# A minibinder against a putative surfactant B protein

Target, the putative surfactant B protein of Trichomonas vaginalis: MFFALLGLMSAAAVKPRATKVGDSTQKCVMCKFYVSMIEDYLEDGKTEQEIIEKLESYCQYVTADLRVICDKLVEVGVPAIIKYLKDNEPPAAVCKLIKFCKD

Starting binder: MSKLEKIKDKIQKIVLKYYDPDDPDAGQEEMEKELIKLLKKNGFKDVKEVFPFLAKLPDENGEERPHVNVGFKSDGKTEPVYVRVD

The predicted pose of the binder on its target:
């Protein structure tokens, strides 16, 4: 058995694109979408609580893998996002500041 | 019929062309670029980003079906756009 080469070559058994749960682009892109909606709601004069209620309803439409992350984004992240936006942080940077996006 | 509804089948076609539910990051850059071009071609103003991520919505029978949200901001308003992918 040349398993040493195929053991080494078990790269076929190791996915080249292993999905990383919890650190996927999905979490980051979802955050950016929510930041964009928060900007709109702030322009419309909505309160923090009104914004949380609107966004919480959208968490019902994310996949199960994202649901816990979405709930945390709304409950913990929205107050921080609003604070950063009011401090004139660029919206593109906000999701990095709250650690939903890596770089 | 809204502008968005008129092109929703084209949006779905682009999403299905690039999206892999086993590797949601694969093809995302290309998907976003094509979606932005389609939106601009169809009169959506100031489209700079599309935000694709996994979603699920019920079908006619109440069964949850996989979707992708491809929400975007245009003319100062951000809206979700859900397209079915199964």
């Amino acid at each position: 058995m040349f398993f040493a080469l195929l053991g080494l070559m078990s790269a076929a058994a190791v996915k080249p694109r292993a999905t990383k749960v919890g650190d996927s682009t999905q979490k980051c892109v979802m955050c950016k979408f929510y930041v964009s909606m928060i900007e709109d709601y702030l322009e419309d004069g909505k309160t923090e609580q009104e914004i949380i209620e609107k966004l919480e309803s959208y968490c019902q439409y994310v996949t199960a893998d994202l649901r816990v992350i979405c709930d945390k984004l709304v409950e913990v992240g929205v107050p921080a996002i609003i604070k950063y936006l009011k401090d004139n942080e660029p919206p593109a940077a906000v999701c990095k500041l709250i650690k939903f996006c890596k770089d | 019929m809204s502008k968005l509804e008129k092109i929703k089948d084209k949006i779905q076609k682009i999403v299905l062309k690039y999206y892999d539910p086993d590797d949601p990051d694969a093809g995302q850059e290309e998907m976003e670029k094509e979606l932005i071009k389609l939106l601009k071609k169809n009169g959506f103003k100031d489209v700079k980003e599309v935000f694709p991520f996994l979603a699920k919505l019920p079908d006619e029978n109440g069964e949850e079906r996989p979707h992708v949200n491809v929400g975007f901001k245009s003319d100062g308003k951000t809206e979700p756009v859900y397209v079915r992918v199964d």

All structures and binding effects here are computed predictions, not measurements.

## The first strand and nearby loops

Step 1 made F51→S and E79→R. The binder's F51, on strand 1, had packed against target K32, F33 and S36, while E79, on strand 3, grazed F33. The pair left predicted binding as it was. S51 only brushed the target and R79 kept no steady contact, so the ring seemed dispensable.

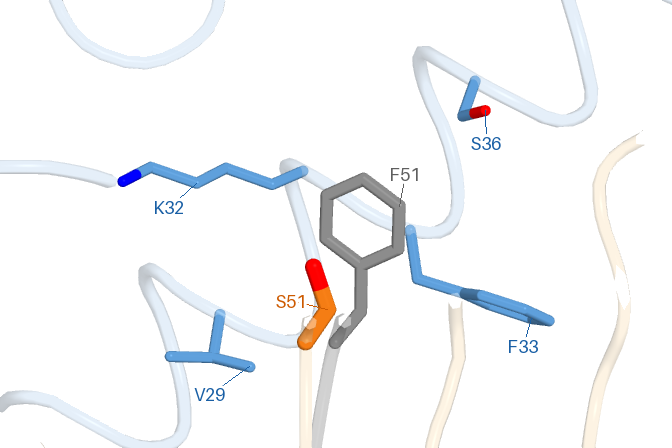
F51→S by target V29, K32, F33 and S36, with the old side chain gray, the new one orange and the target blue. Dashes in these pictures mark polar contacts in a single prediction; the description keeps to bonds found in a majority of the models.

Step 2 made A55→Q and K56→R on strand 1. A55 had skimmed target Y61, V62 and T63; K56 lay against the latter two and hydrogen-bonded to Y61, backbone to backbone. The computed classification was affinity-reducing. Q55 packed on Y61 and R56 retained only the backbone bond, while binder L54, P80 and Y82 each lost packing. The extra bulk may have displaced the sheet.

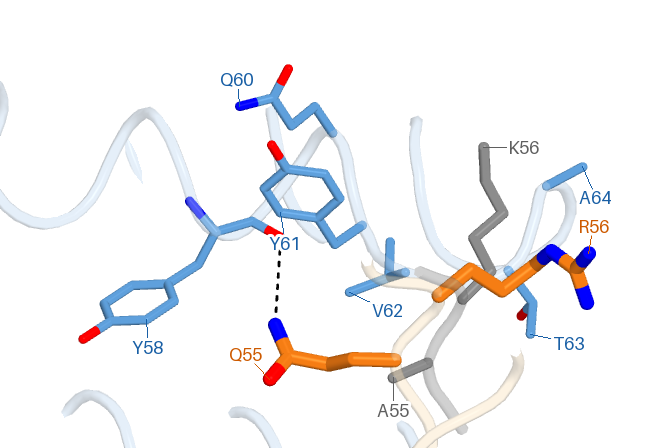
A55→Q and K56→R by target Y61, V62 and T63.

Step 3 made D22→E in a loop and Q28→E in helix 2. D22 had no stable contact, and Q28 grazed target T25 and V29. Versus the baseline, the variant was predicted to bind equally well. Both positions stayed peripheral, which probably explained their tolerance.

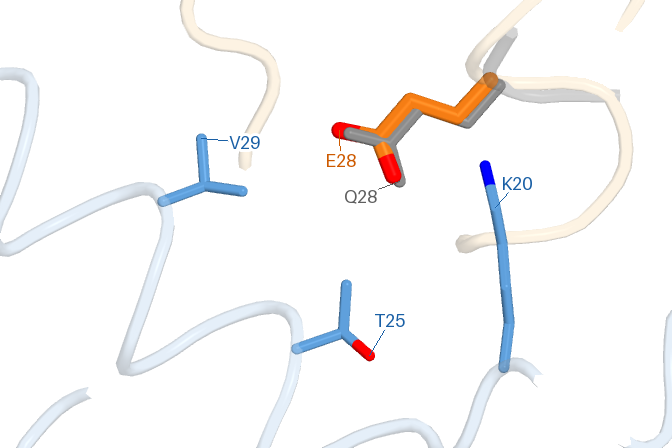
Q28→E near target T25 and V29, with the old binder laid onto the new pose.

Step 4 made D25→H and P52→E. The loop residue D25 had packed against and hydrogen-bonded to target T25; P52, on strand 1, brushed target Q26 and V29. As modeled, the pair greatly impaired binding. No reliable pose emerged, so contacts could not explain it. Losing either a short polar anchor or proline's rigidity may have mattered.

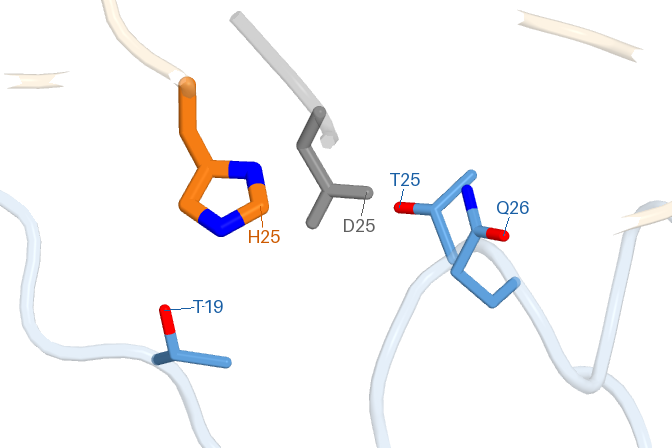
D25→H near target T25 and Q26, with the variant laid onto the earlier design's pose.

## The sheet and its edges

Step 5 made F51→Y and P80→F. F51 had covered target K32, F33 and S36, and P80, on strand 3, rested on target F33 and Y58. The pair strengthened predicted binding and became the baseline. Y51 kept K32 and F33, F80 added target M37, and binder K73 gained contact with target S36. A larger nonpolar residue plausibly suited this hydrophobic patch, though neither change was tested alone.

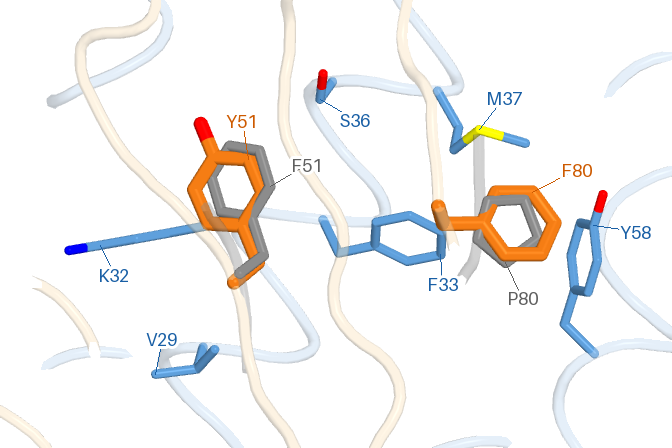
F51→Y and P80→F against target K32, F33, M37 and Y58.

Step 6 made two loop changes, D23→A and E49→D. D23 had no lasting contact, and E49 formed a salt bridge with target K32. Predicted binding stayed about level, and the baseline stood. Neither new residue engaged the target, so the bridge was perhaps worth little, or offset by new contacts from binder P24 and D25.

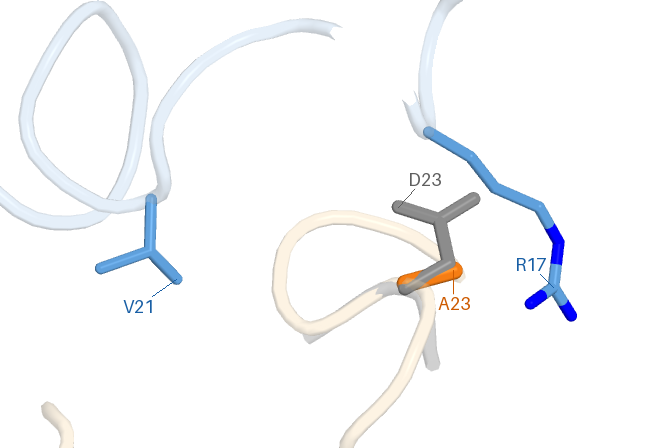
D23→A with target R17 and V21.

Step 7 made K73→R on strand 2 and K77→H on strand 3. K73 had contacted target S36 and paired with E39 and D40; K77 paired with target D44. The prediction was affinity-neutral. R73 preserved both salt bridges, while H77 lost its own and merely grazed D40. Either positive residue apparently suited position 73, facing this acidic stretch.

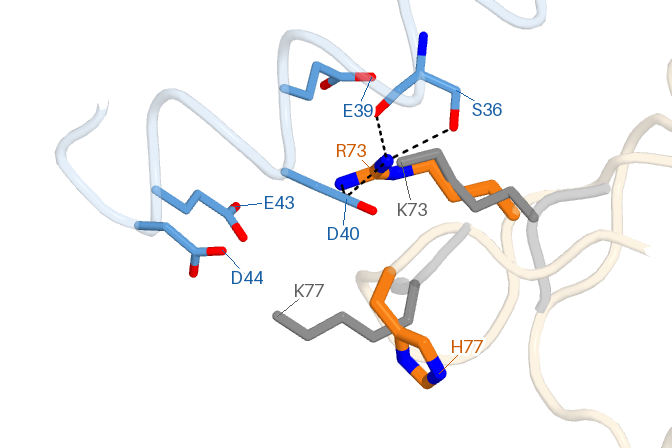
K73→R and K77→H facing target S36, E39, D40 and D44.

Step 8 made Y51→F and L54→P on strand 1. Y51 had lain on target K32 and F33; L54 packed on target Q26 and T63, with a backbone hydrogen bond to Q26. Against the baseline, predicted binding was similar. Both kept their packing, though P54 lost the bond. Neither that bond nor the tyrosine hydroxyl seemed essential.

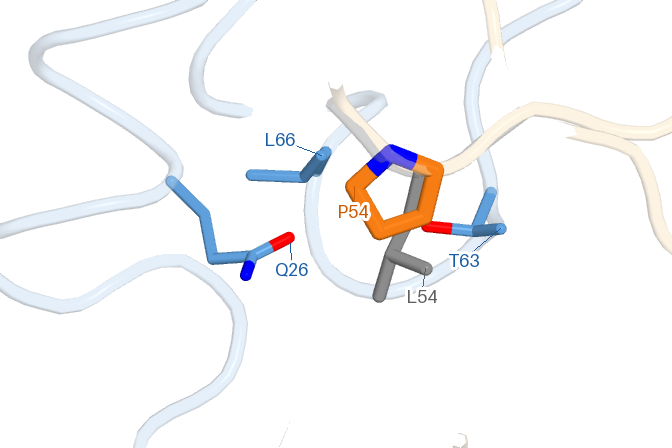
L54→P by target Q26, T63 and L66.

Step 9 combined Y51→F with K56→V. Y51 had touched target K32 and F33, and K56 packed on target T63 while pairing with the Y61 backbone. The modeled changes appeared to leave binding unaffected. These contacts all survived, suggesting that position 56 worked through its backbone rather than its charge.

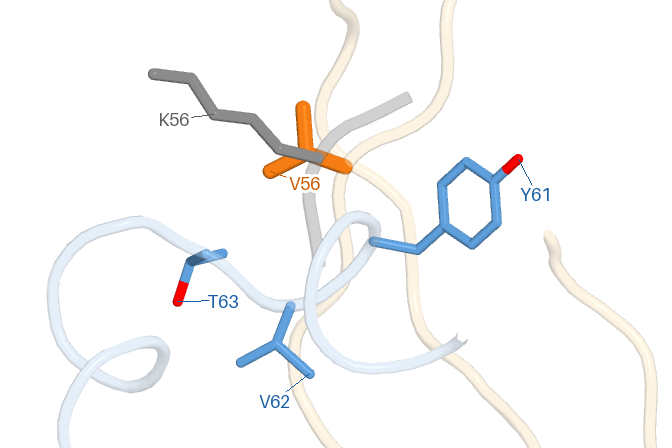
K56→V beside target Y61, V62 and T63.

Step 10 made D23→S and E49→V, replacing an unengaged loop residue and the partner of target K32. The pair did little to predicted binding. Neither replacement held a contact, and binder D25 traded a hydrogen bond with target Q26 for one with T25. The K32 bridge again looked expendable.

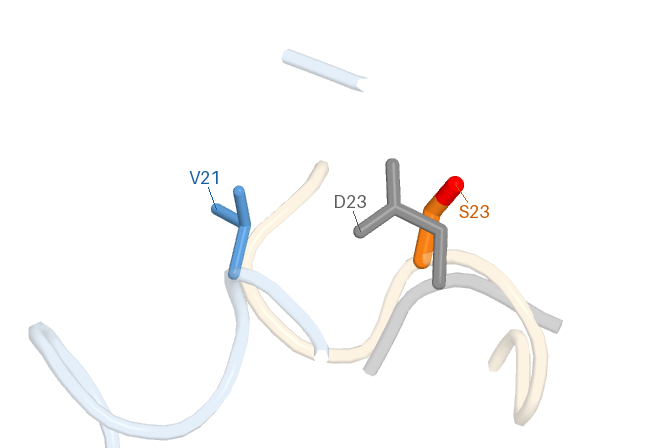
D23→S with target V21.

Step 11 made L57→P and F80→L. L57, on strand 1, had packed on target Y61, and F80 on target F33, M37 and Y58. Binding was predicted to remain much the same, so the baseline stayed. P57 still met Y61, while L80 kept only F33. New packing by binder Y51 on target V29 and binder P58 on Y61 may have compensated.

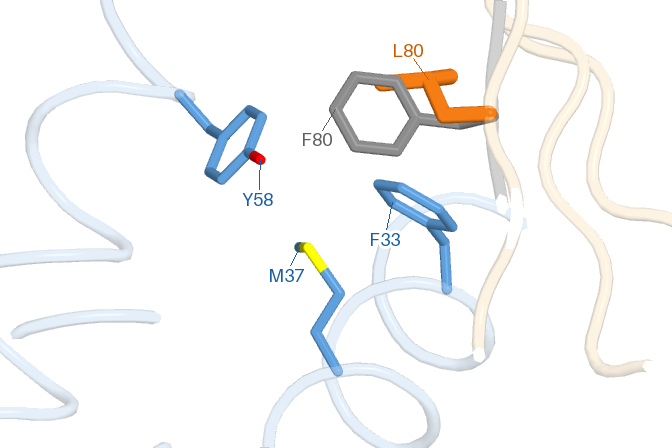
F80→L over target F33, M37 and Y58.

Step 12 made Y51→H and K77→Q, at the ring over target K32 and F33 and the lysine paired with target D44. The computed class was affinity-neutral. H51 packed as before, but the salt bridges from binder positions 77 and 49 disappeared. Such edge bridges probably contributed little, since water competes for exposed charges.

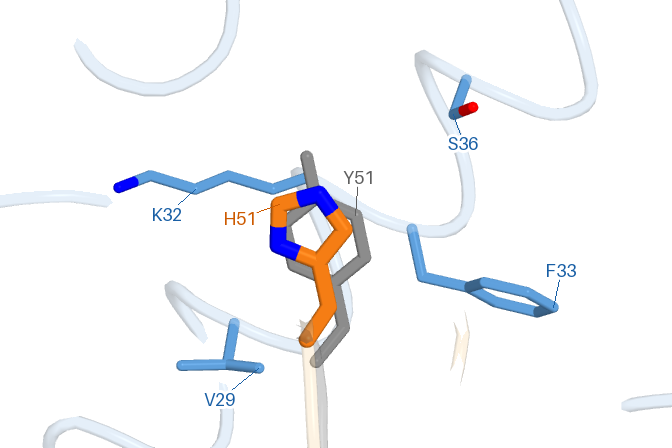
Y51→H against target K32 and F33.

## The second helix and the central strands

Step 13 made Q28→L and Y82→D. Q28 had packed on target T25, and Y82, on strand 3, on target Y61. Versus the baseline, the variant was predicted to bind worse. L28 only brushed target Q26, and D82 made no steady contact. Replacing aromatic packing with a small charged group was a likely cost, although the loss at T25 could also have counted.

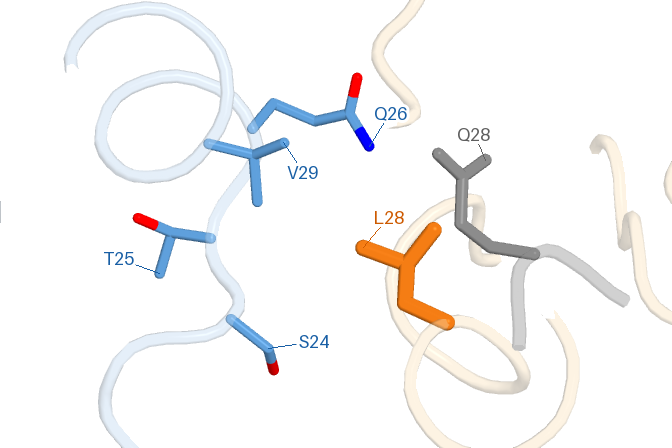
Q28→L near target T25, Q26 and V29.

Step 14 made M31→Q in helix 2 and N69→L on strand 2. M31 had no stable target contact, and N69 grazed target F33. As modeled, the pair enhanced binding, and it became the baseline. L69 packed on F33, Q31 remained unengaged, and binder P24 and D25 gained packing on target Q26 and S24, respectively. A nonpolar neighbor may have suited F33 better than an amide, but the loop's adjustment could also have helped.

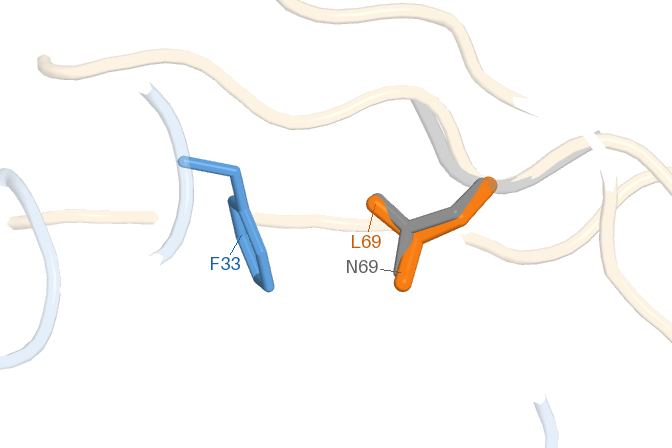
N69→L beside target F33.

## The loop at target T25 and the sheet's contacts

Step 15 made D25→E and Y51→R. D25 had nestled against target S24 and T25, hydrogen-bonding to the backbone of T25 and Q26; Y51 covered target K32 and F33. The changes weakened predicted binding. E25 reached target K20 but lost those hydrogen bonds, R51 moved onto target V29 with its charge close to K32, and binder L54 let go of target T63. Repulsion and the longer acid were both plausible causes.

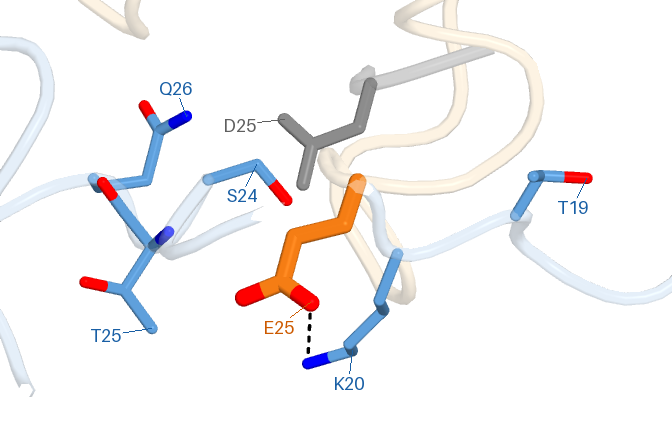
D25→E among target K20, S24, T25 and Q26.

Step 16 made A55→L and L57→H. A55 had skimmed target Y61 to T63, and L57 packed on Y61. Predicted binding fell. Both replacements met Y61, and L55 also met V62, but binder L54 lost its packing on target Q26 and its backbone bond with T63. As in step 2, bulk at position 55 may have unseated the strand, though it was never tested alone.

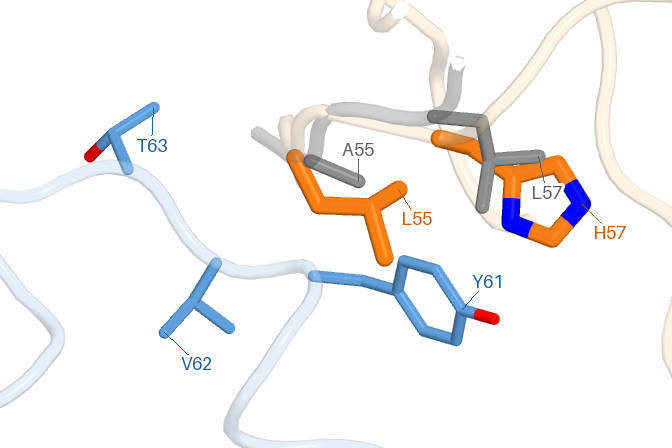
A55→L and L57→H along target Y61, V62 and T63.

Step 17 made E49→Q and L69→V. E49 had by then only grazed target K32, and L69 packed on target F33. The pair was predicted to be affinity-neutral and was not kept. Neither replacement held a contact, and binder F80 lost target M37. Direct packing on F33 was therefore unlikely to be the whole explanation for step 14.

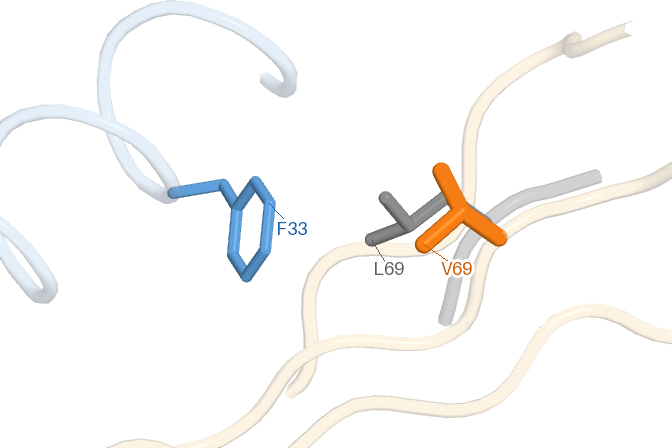
L69→V near target F33.

## The whole interface

The best design came from step 14 and carried M31→Q, F51→Y, N69→L and P80→F. It was predicted to bind far better than the start, with a confidently modeled interface.

Final binder: MSKLEKIKDKIQKIVLKYYDPDDPDAGQEEQEKELIKLLKKNGFKDVKEVYPFLAKLPDENGEERPHVLVGFKSDGKTEFVYVRVD

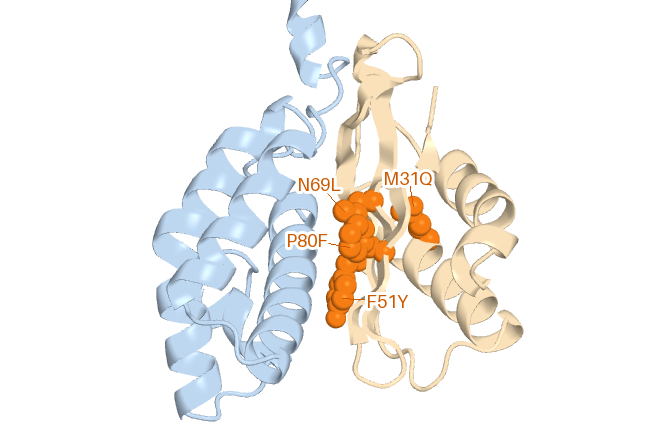
The final complex, with the target pale blue, the binder pale orange and the changed side chains as orange spheres.

Because changes came in pairs, individual preferences remained inferences. The predictions favored nonpolar coverage of the target surface around F33, with phenylalanine or leucine at binder position 80 and leucine or valine at 69. Binder F53 and T78, never varied, also packed there, with T78 hydrogen-bonding to target S36 and D40.

Along target Y61 to T63, the predictions favored backbone pairing through binder positions 54 and 56, a small residue at 55, and Y82 against Y61. They also supported keeping the short acid D25 by target T25 and Q26, and a positive residue at binder position 73 facing target E39 and D40. The salt bridges from binder positions 49 and 77 appeared optional, and position 51 accepted several uncharged residues.

The changes to avoid, each seen in a pair predicted to bind worse, were bulk at binder position 55, replacement of D25 or P52, aspartate at 82, and a positive charge at 51 beside target K32.